The nanobody covered a helical surface on a periplasmic heavy metal sensor from Flavobacterium, where a hydrophobic patch of leucine, phenylalanine and methionine lay among the charged side chains of an aspartate, an arginine and a lysine. All structures here were predicted by computer, and all outcomes came from scoring their interfaces, not from measurement.

The target sequence was: MLAFTINANAQENKSNAQENAKKESLELAQVVGISGTQVADFERLFEMKNQTLEIQDLSVERRTEMTRIVDLKIRASLTAEQMAKLEANTALYNKLVGKQPEKK

The starting nanobody was: QVQLQESGGGLVQAGESLRLSCAASGGTSSINVMGWFRQAPGKEREFVASIRWSGGSTYAMDFVKGRFTISRDNSKNTLYLQMNSLKPEDTAVYYCAADRVYLAPTKAEAWYYWGQGTQVTVSS

Predicted complex (target, then binder):
Amino acid sequence: MLAFTINANAQENKSNAQENAKKESLELAQVVGISGTQVADFERLFEMKNQTLEIQDLSVERRTEMTRIVDLKIRASLTAEQMAKLEANTALYNKLVGKQPEKK
Amino acid sequence: QVQLQESGGGLVQAGESLRLSCAASGGTSSINVMGWFRQAPGKEREFVASIRWSGGSTYAMDFVKGRFTISRDNSKNTLYLQMNSLKPEDTAVYYCAADRVYLAPTKAEAWYYWGQGTQVTVSS
């Protein structure tokens, strides 16, 4: 039964953003080693990033500011050793900050 | 969208107390942390204290521990800073800040929502 009478797209988008954020925080933990409390805080950061990326007609300016803020919070929260491990994994790092894919 | 308004600043003598308030309005359901910064003339904004919106856990800088207490009133969407045993070096504009995410709380540039500030002046 569809017990939910609300918009399925809106419901699905919220679930995907949160689910992806959980995965992303756990991926960060696997690569750099973060504490259990940090996992929850990073999950919220990545949920914010994912929700922003779902905005219809997201401007370049707003995406760039989101990426800057996310990157700043990551860098300020990790040790230099942890940050080096993350920087070495360019694909993960770009995904976590929501960097726009480069054109080829 | 989120709007923050500080109040309660003023001129006090060293050793006295003052309570700052910050009323939050607008889309406050997105806020997960609130905090206080201060800026003395010619200096950069300095983190003072933060409180998680859920659970109410707090973090404060060592230079204010034991003297300043951050708190909130959910029913009024209001953040407080109780400032006791004030010293002339506490003189600054105090800013309320809010954000969706509790990470990097000591970095002013990482906070998204800001109030206009309230002046606190402590005379010797």

Numbering runs sequentially along each chain and follows no antibody scheme. The binder's CDR3 made most of the starting contacts, with V101 and L103 on the hydrophobic patch and D99 paired with target K73. From CDR2, R52 formed a salt bridge with target D41, while N32 in CDR1 rested against target R44. Each step mutated the current lead, initially this starting design.

The first step combined N32W, at the contact with target R44, and L103E, replacing a leucine nestled among target D41, F42, L45 and K73. The pair was predicted to diminish binding sharply, and no reliable pose emerged. A carboxylate would plausibly be unwelcome between hydrophobic groups and an aspartate, although the bulky tryptophan may have contributed.

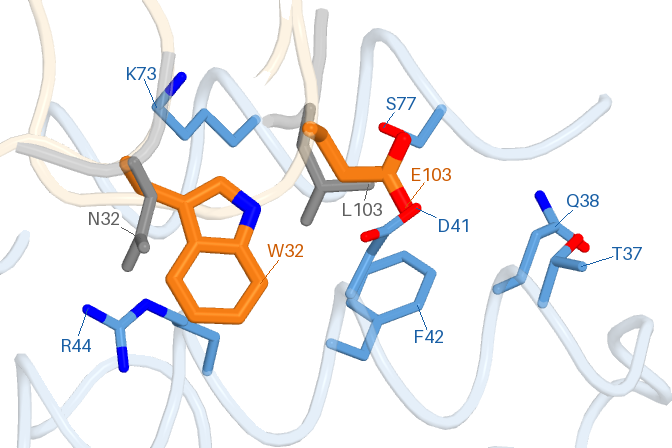
L103E and N32W are overlaid on the earlier pose, with old side chains gray, new ones orange and target residues, including D41, F42, R44 and K73, blue. Here and below, any dashes link polar atoms that lie close in one sampled model; the text follows the consensus of the predictions, so the two can differ.

Next, R52Y replaced the arginine paired with target D41, and A104S altered a CDR3 alanine that grazed target K73, A76 and S77. By the score, this variant was far inferior. It could not be placed with confidence, but tyrosine cannot form a salt bridge, so the lost charge was a reasonable suspect.

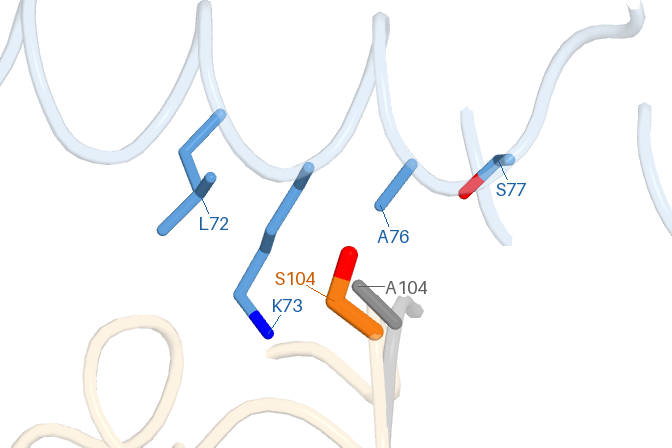
A104S is overlaid on the earlier pose beside target L72, K73, A76 and S77.

R52K kept a positive charge opposite target D41, and came with Y102S, at a CDR3 tyrosine that only brushed the same aspartate. Predicted binding diminished. The lysine held no steady target contact, and the serine remained marginal. Elsewhere, binder Y112 gained a hydrogen bond to target E65, while binder E109 left target L72. Charge alone seemed insufficient at position 52, perhaps because lysine lacks arginine's reach and forked head.

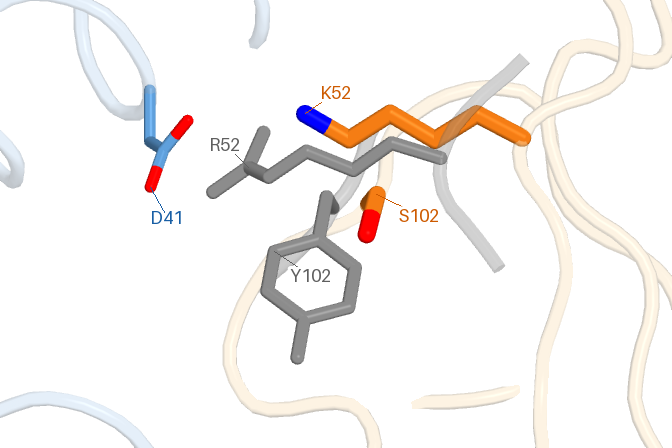
R52K and Y102S are shown with target D41.

The fourth step made V101Y, at a valine seated against target R44, L45 and M48, and A104N, at the light contact with target K73, A76 and S77. The result was inferior by the score and lacked a dependable pose. Both side chains grew, so crowding was possible, but no contacts could confirm it.

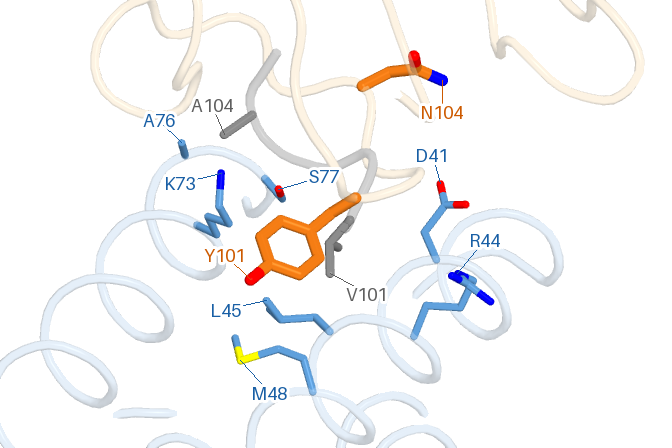
V101Y and A104N appear among target R44, L45, M48, K73, A76 and S77.

V101I and L103N then changed both aliphatic residues on the hydrophobic patch, each of which also had a backbone hydrogen bond to target K73. Together they were predicted to diminish binding greatly, leaving the pose uncertain. Isoleucine is a modest enlargement, whereas asparagine puts a polar amide where leucine had met target F42 and L45, making it the likelier cause.

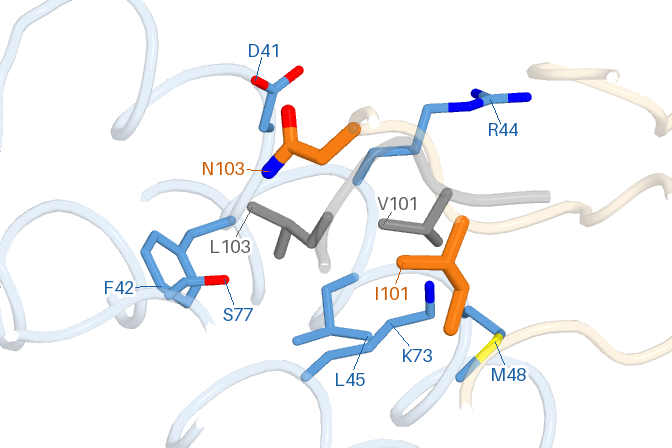
V101I and L103N are overlaid on the earlier pose near target F42, L45, M48 and K73.

In the sixth step, D99Q neutralized the partner of target K73, and R100Y replaced a CDR3 arginine that lay on target M48 and hydrogen-bonded to target Q51. The score put this variant far below the current lead. With no trustworthy pose, the cause stayed open, though giving up the salt bridge was a natural explanation.

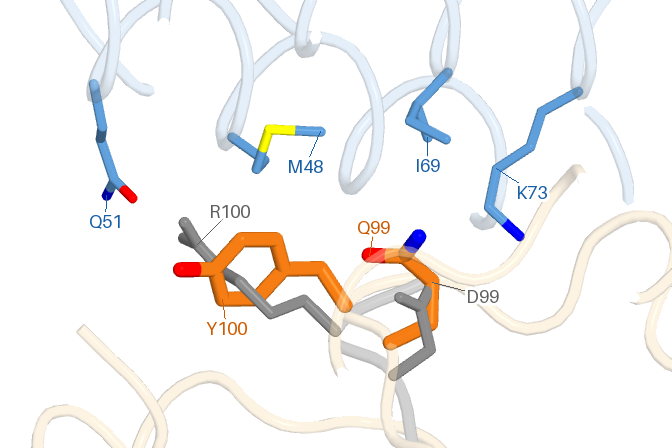
R100Y and D99Q are shown with target M48, Q51, I69 and K73.

R100K shortened that same side chain on target M48 and Q51, while Y102T removed the ring skimming target D41. A large drop in binding was predicted, and the binder found no convincing placement. The old contacts did not readily explain so large an effect; a β-branched threonine might have disturbed the loop between binder V101 and L103.

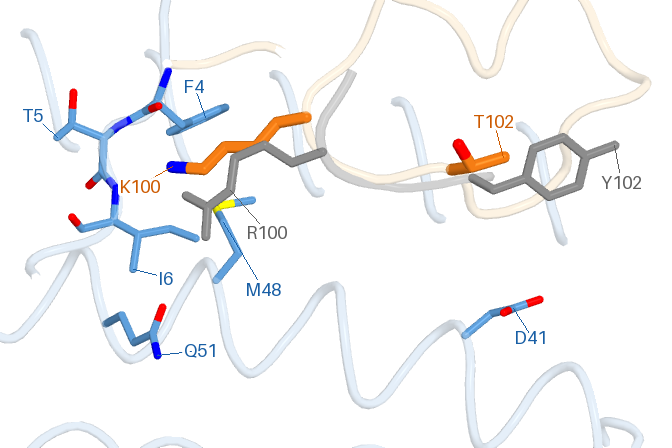
R100K and Y102T appear with target residues including D41, M48 and Q51.

The eighth step paired N32S, beside target R44, with V101Q, at the valine touching target R44, L45 and M48. It proved much inferior by the score, with no reliable pose. Glutamine's longer, polar side chain probably suited the valine's largely nonpolar seat poorly, although the serine's share was unknown.

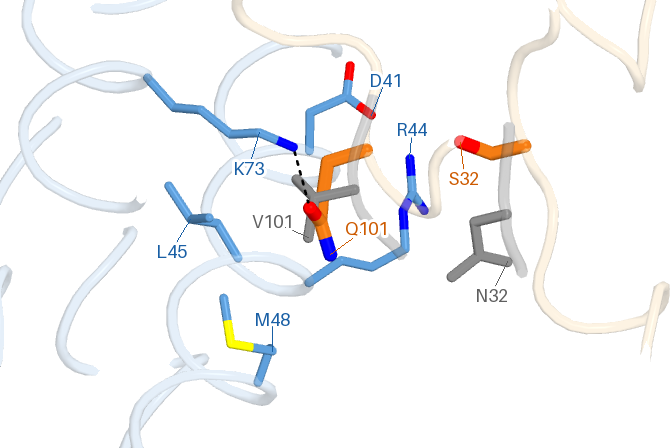
V101Q and N32S are shown near target R44, L45, M48 and K73.

R52K and V101Y were then combined, changing the bridge to target D41 and the valine against target L45 and M48. The combination was predicted to diminish binding severely and gave no credible pose. Each mutation had appeared in a more moderate loss, so weakening two contact points at once may have compounded the damage.

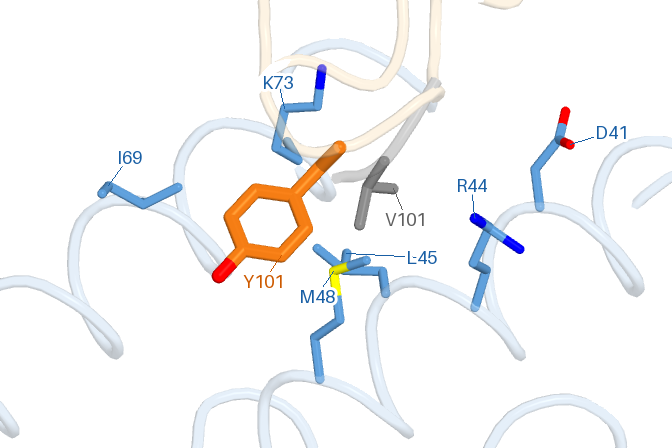
V101Y is shown among target residues including R44, L45, M48 and K73.

The tenth step repeated R100K, at the contact with target M48 and Q51, alongside Y112G, which removed a CDR3 ring resting on target I69. This pair was predicted to boost binding and became the current lead. Binder K100 made a backbone hydrogen bond to target R44, while G112 had no lasting target contact. Glycine may have let the loop settle differently, but neither mutation was isolated. Since lysine was acceptable here, the seventh step's loss more likely involved Y102T.

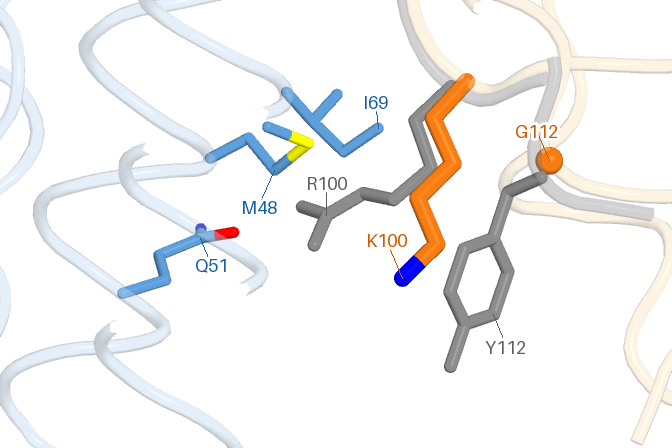
R100K and Y112G are shown with target M48, Q51 and I69.

On that background, R52K again altered the partner of target D41, and L103F enlarged the leucine among target D41, F42, L45 and K73. The variant was far inferior by the score, and its pose shifted. The phenylalanine kept those neighbors, but its backbone hydrogen bond went to target R44 instead of K73, and binder K52 made no steady contact. Binder V101 left target L45 and K73 for M48. New contacts, including a salt bridge from binder K100 to target E65, apparently could not compensate for the lost bridge and displaced loop.

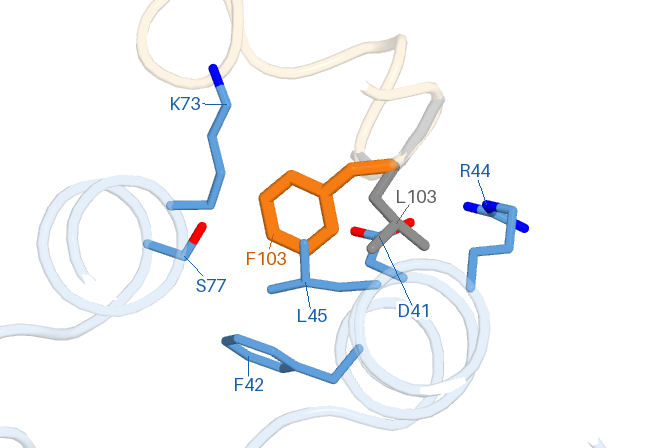
L103F is shown near target D41, F42, R44, L45 and K73, with the old binder overlaid on the new pose.

Farther along CDR3, A110V enlarged an alanine that touched target K73 and made a backbone hydrogen bond to it, while W111Y changed a residue with no consistent target contact. The design was superior by the score, and both mutations were carried forward. Binder V110 lay against target L72 as well as K73, plausibly adding nonpolar coverage, whereas Y111 still had no steady contact. Binder V101, Y102 and K107 gained contacts with target M48, D41 and the A76 backbone, respectively, although V101 and L103 lost their backbone hydrogen bonds to target K73. An indirect contribution from W111Y remained possible.

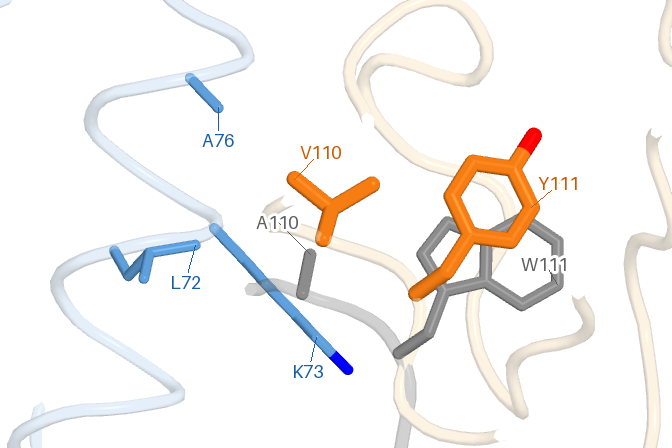
A110V and W111Y appear beside target L72, K73 and A76.

The thirteenth step brought together R52Y, at the bridge to target D41, and L103F, whose leucine now touched target D41, F42, L45 and S77. Predicted binding fell steeply, and the pose was unresolved. Both mutations had appeared in earlier large losses, consistent with a need for arginine at one position, a limit on size at the other, or both.

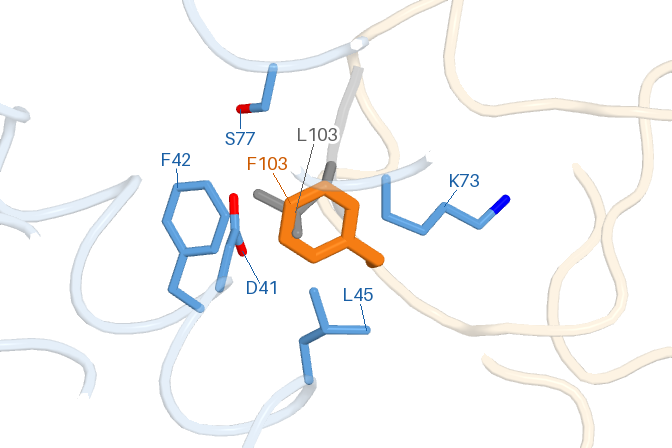
L103F is shown with target D41, F42, L45, K73 and S77.

N32D then put a negative charge at what had become a glancing contact with target R44, and L103W placed a still larger ring at the leucine's site by target F42 and L45. The score rated the pair far inferior. No secure pose was found; tryptophan may have overfilled the site, outweighing any attraction between the new aspartate and target R44.

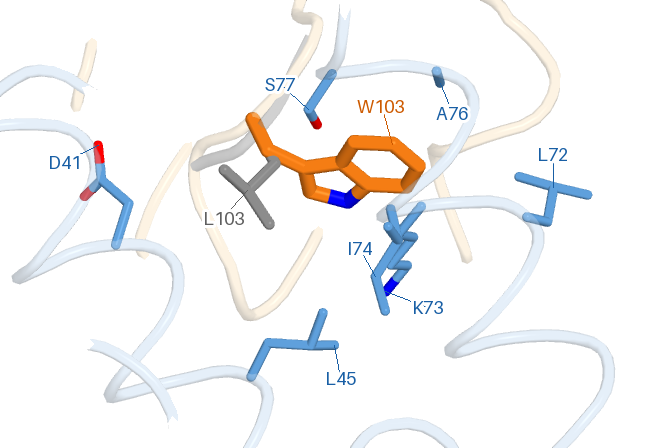
L103W is overlaid on the earlier pose near target D41, L45, K73 and S77.

In the fifteenth step, Y102H changed the tyrosine now resting on target D41, and E109G removed a CDR3 side chain lying against target L72. These mutations were predicted to diminish binding. Both new residues only grazed their partners, suggesting that thinner packing around the central patch carried a cost.

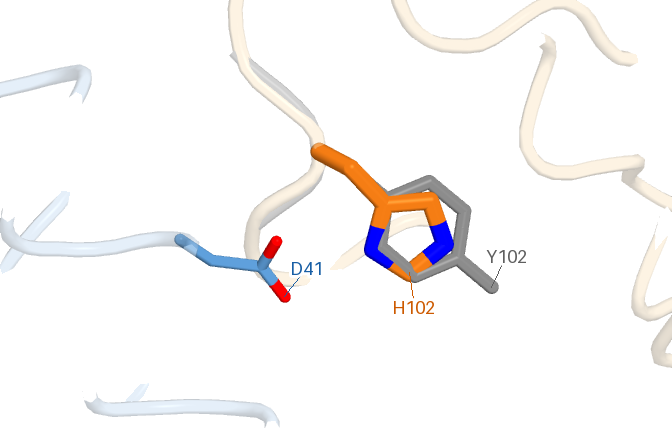
Y102H is shown beside target D41.

Y102L and L103F next exchanged the order of aromatic and aliphatic side chains over target D41, F42, L45 and S77. The outcome was much inferior by the score, without a dependable pose. Hydrophobicity alone appeared insufficient here, and shape probably mattered as well.

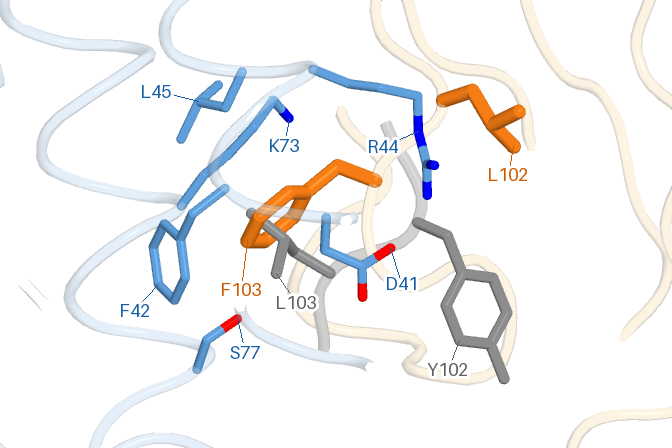
L103F and Y102L appear with target residues including D41, F42, L45 and S77.

D99Q, at the salt bridge to target K73, was then paired with L103I, which moved the branch point of the side chain against target F42 and L45. Binding was predicted to diminish greatly, and the binder could not be reliably placed. This echoed the earlier D99Q result, so isoleucine could not be judged separately.

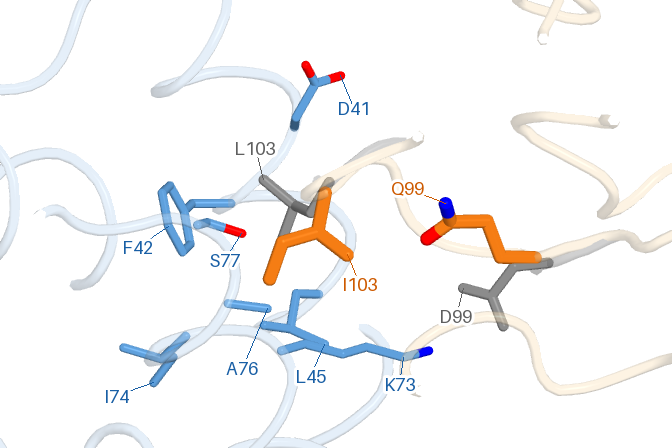
L103I and D99Q are overlaid on the earlier pose near target F42, L45, K73 and S77.

The eighteenth step made N32Q, lengthening the amide that skimmed target R44, and K100W, replacing a lysine that by then lay on target M48. The pair was predicted to boost binding and became the current lead. Binder W100 spread across target L45, M48 and K73 and made a backbone hydrogen bond to target R44. That arginine also gained packing from binder Q32 and a backbone hydrogen bond from binder S30. Binder V101 traded target M48 for K73, and binder V110 exchanged packing on that lysine for a backbone hydrogen bond. The broad indole plausibly covered the nonpolar surface better than lysine, though the closer CDR1 contacts may have shared the credit.

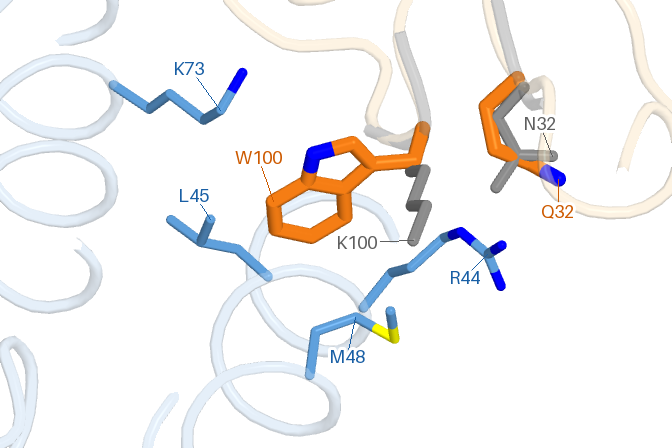
K100W and N32Q are shown with target R44, L45, M48 and K73.

R52E reversed the charge facing target D41, while D99E lengthened the acid paired with target K73. By the score this variant was far inferior, and it had no trustworthy pose. Repulsion between binder E52 and target D41 was the simplest reading, though the longer acid could also have strained the other bridge.

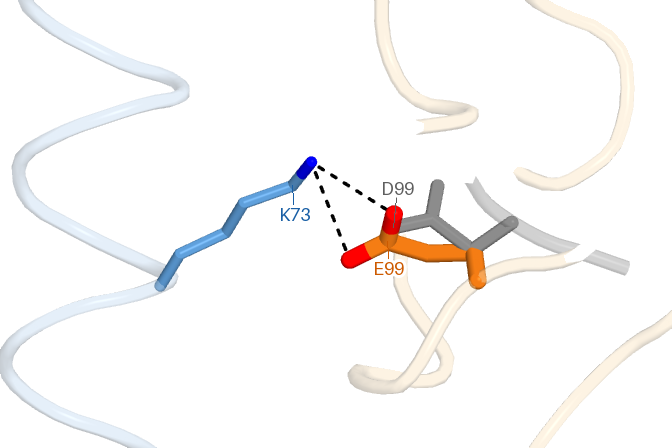
D99E is shown with target K73.

The best design overall came from the eighteenth step and carried N32Q, R100W (by way of lysine), A110V, W111Y and Y112G. It was far superior to the start by the score, and its interface was predicted with confidence.

Its sequence was: QVQLQESGGGLVQAGESLRLSCAASGGTSSIQVMGWFRQAPGKEREFVASIRWSGGSTYAMDFVKGRFTISRDNSKNTLYLQMNSLKPEDTAVYYCAADWVYLAPTKAEVYGYWGQGTQVTVSS

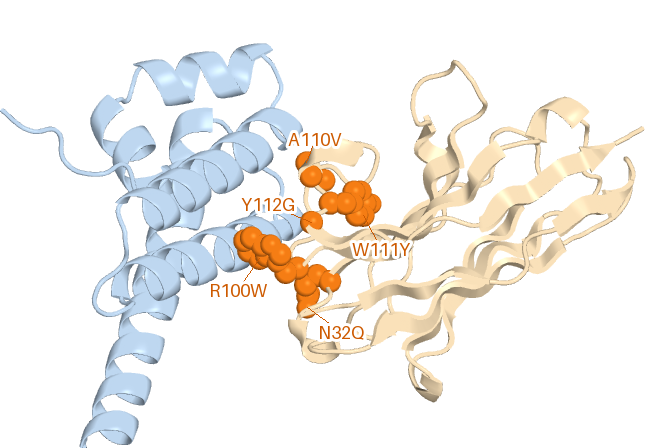
The whole final complex is shown with the target pale blue, the binder pale orange and side chains that differ from the start as orange spheres.

For this target, the predictions favored a closely fitted hydrophobic CDR3 held by two salt bridges, from binder R52 to target D41 and from binder D99 to target K73. In the center they favored tryptophan at 100 over target L45 and M48, a compact valine at 101, and leucine at 103 against target F42 and L45. Around these, the preferred binder had glutamine at 32 on target R44, tyrosine at 102 on target D41, valine at 110 on target L72, and A104 and K107 against target A76, while the ring at 112 was dispensable. Because mutations came in pairs, individual preferences remained inferences. Still, the predictions consistently disfavored designs that altered either salt-bridging residue, replaced Y102, or put polar or bulky aromatic side chains at 101 or 103.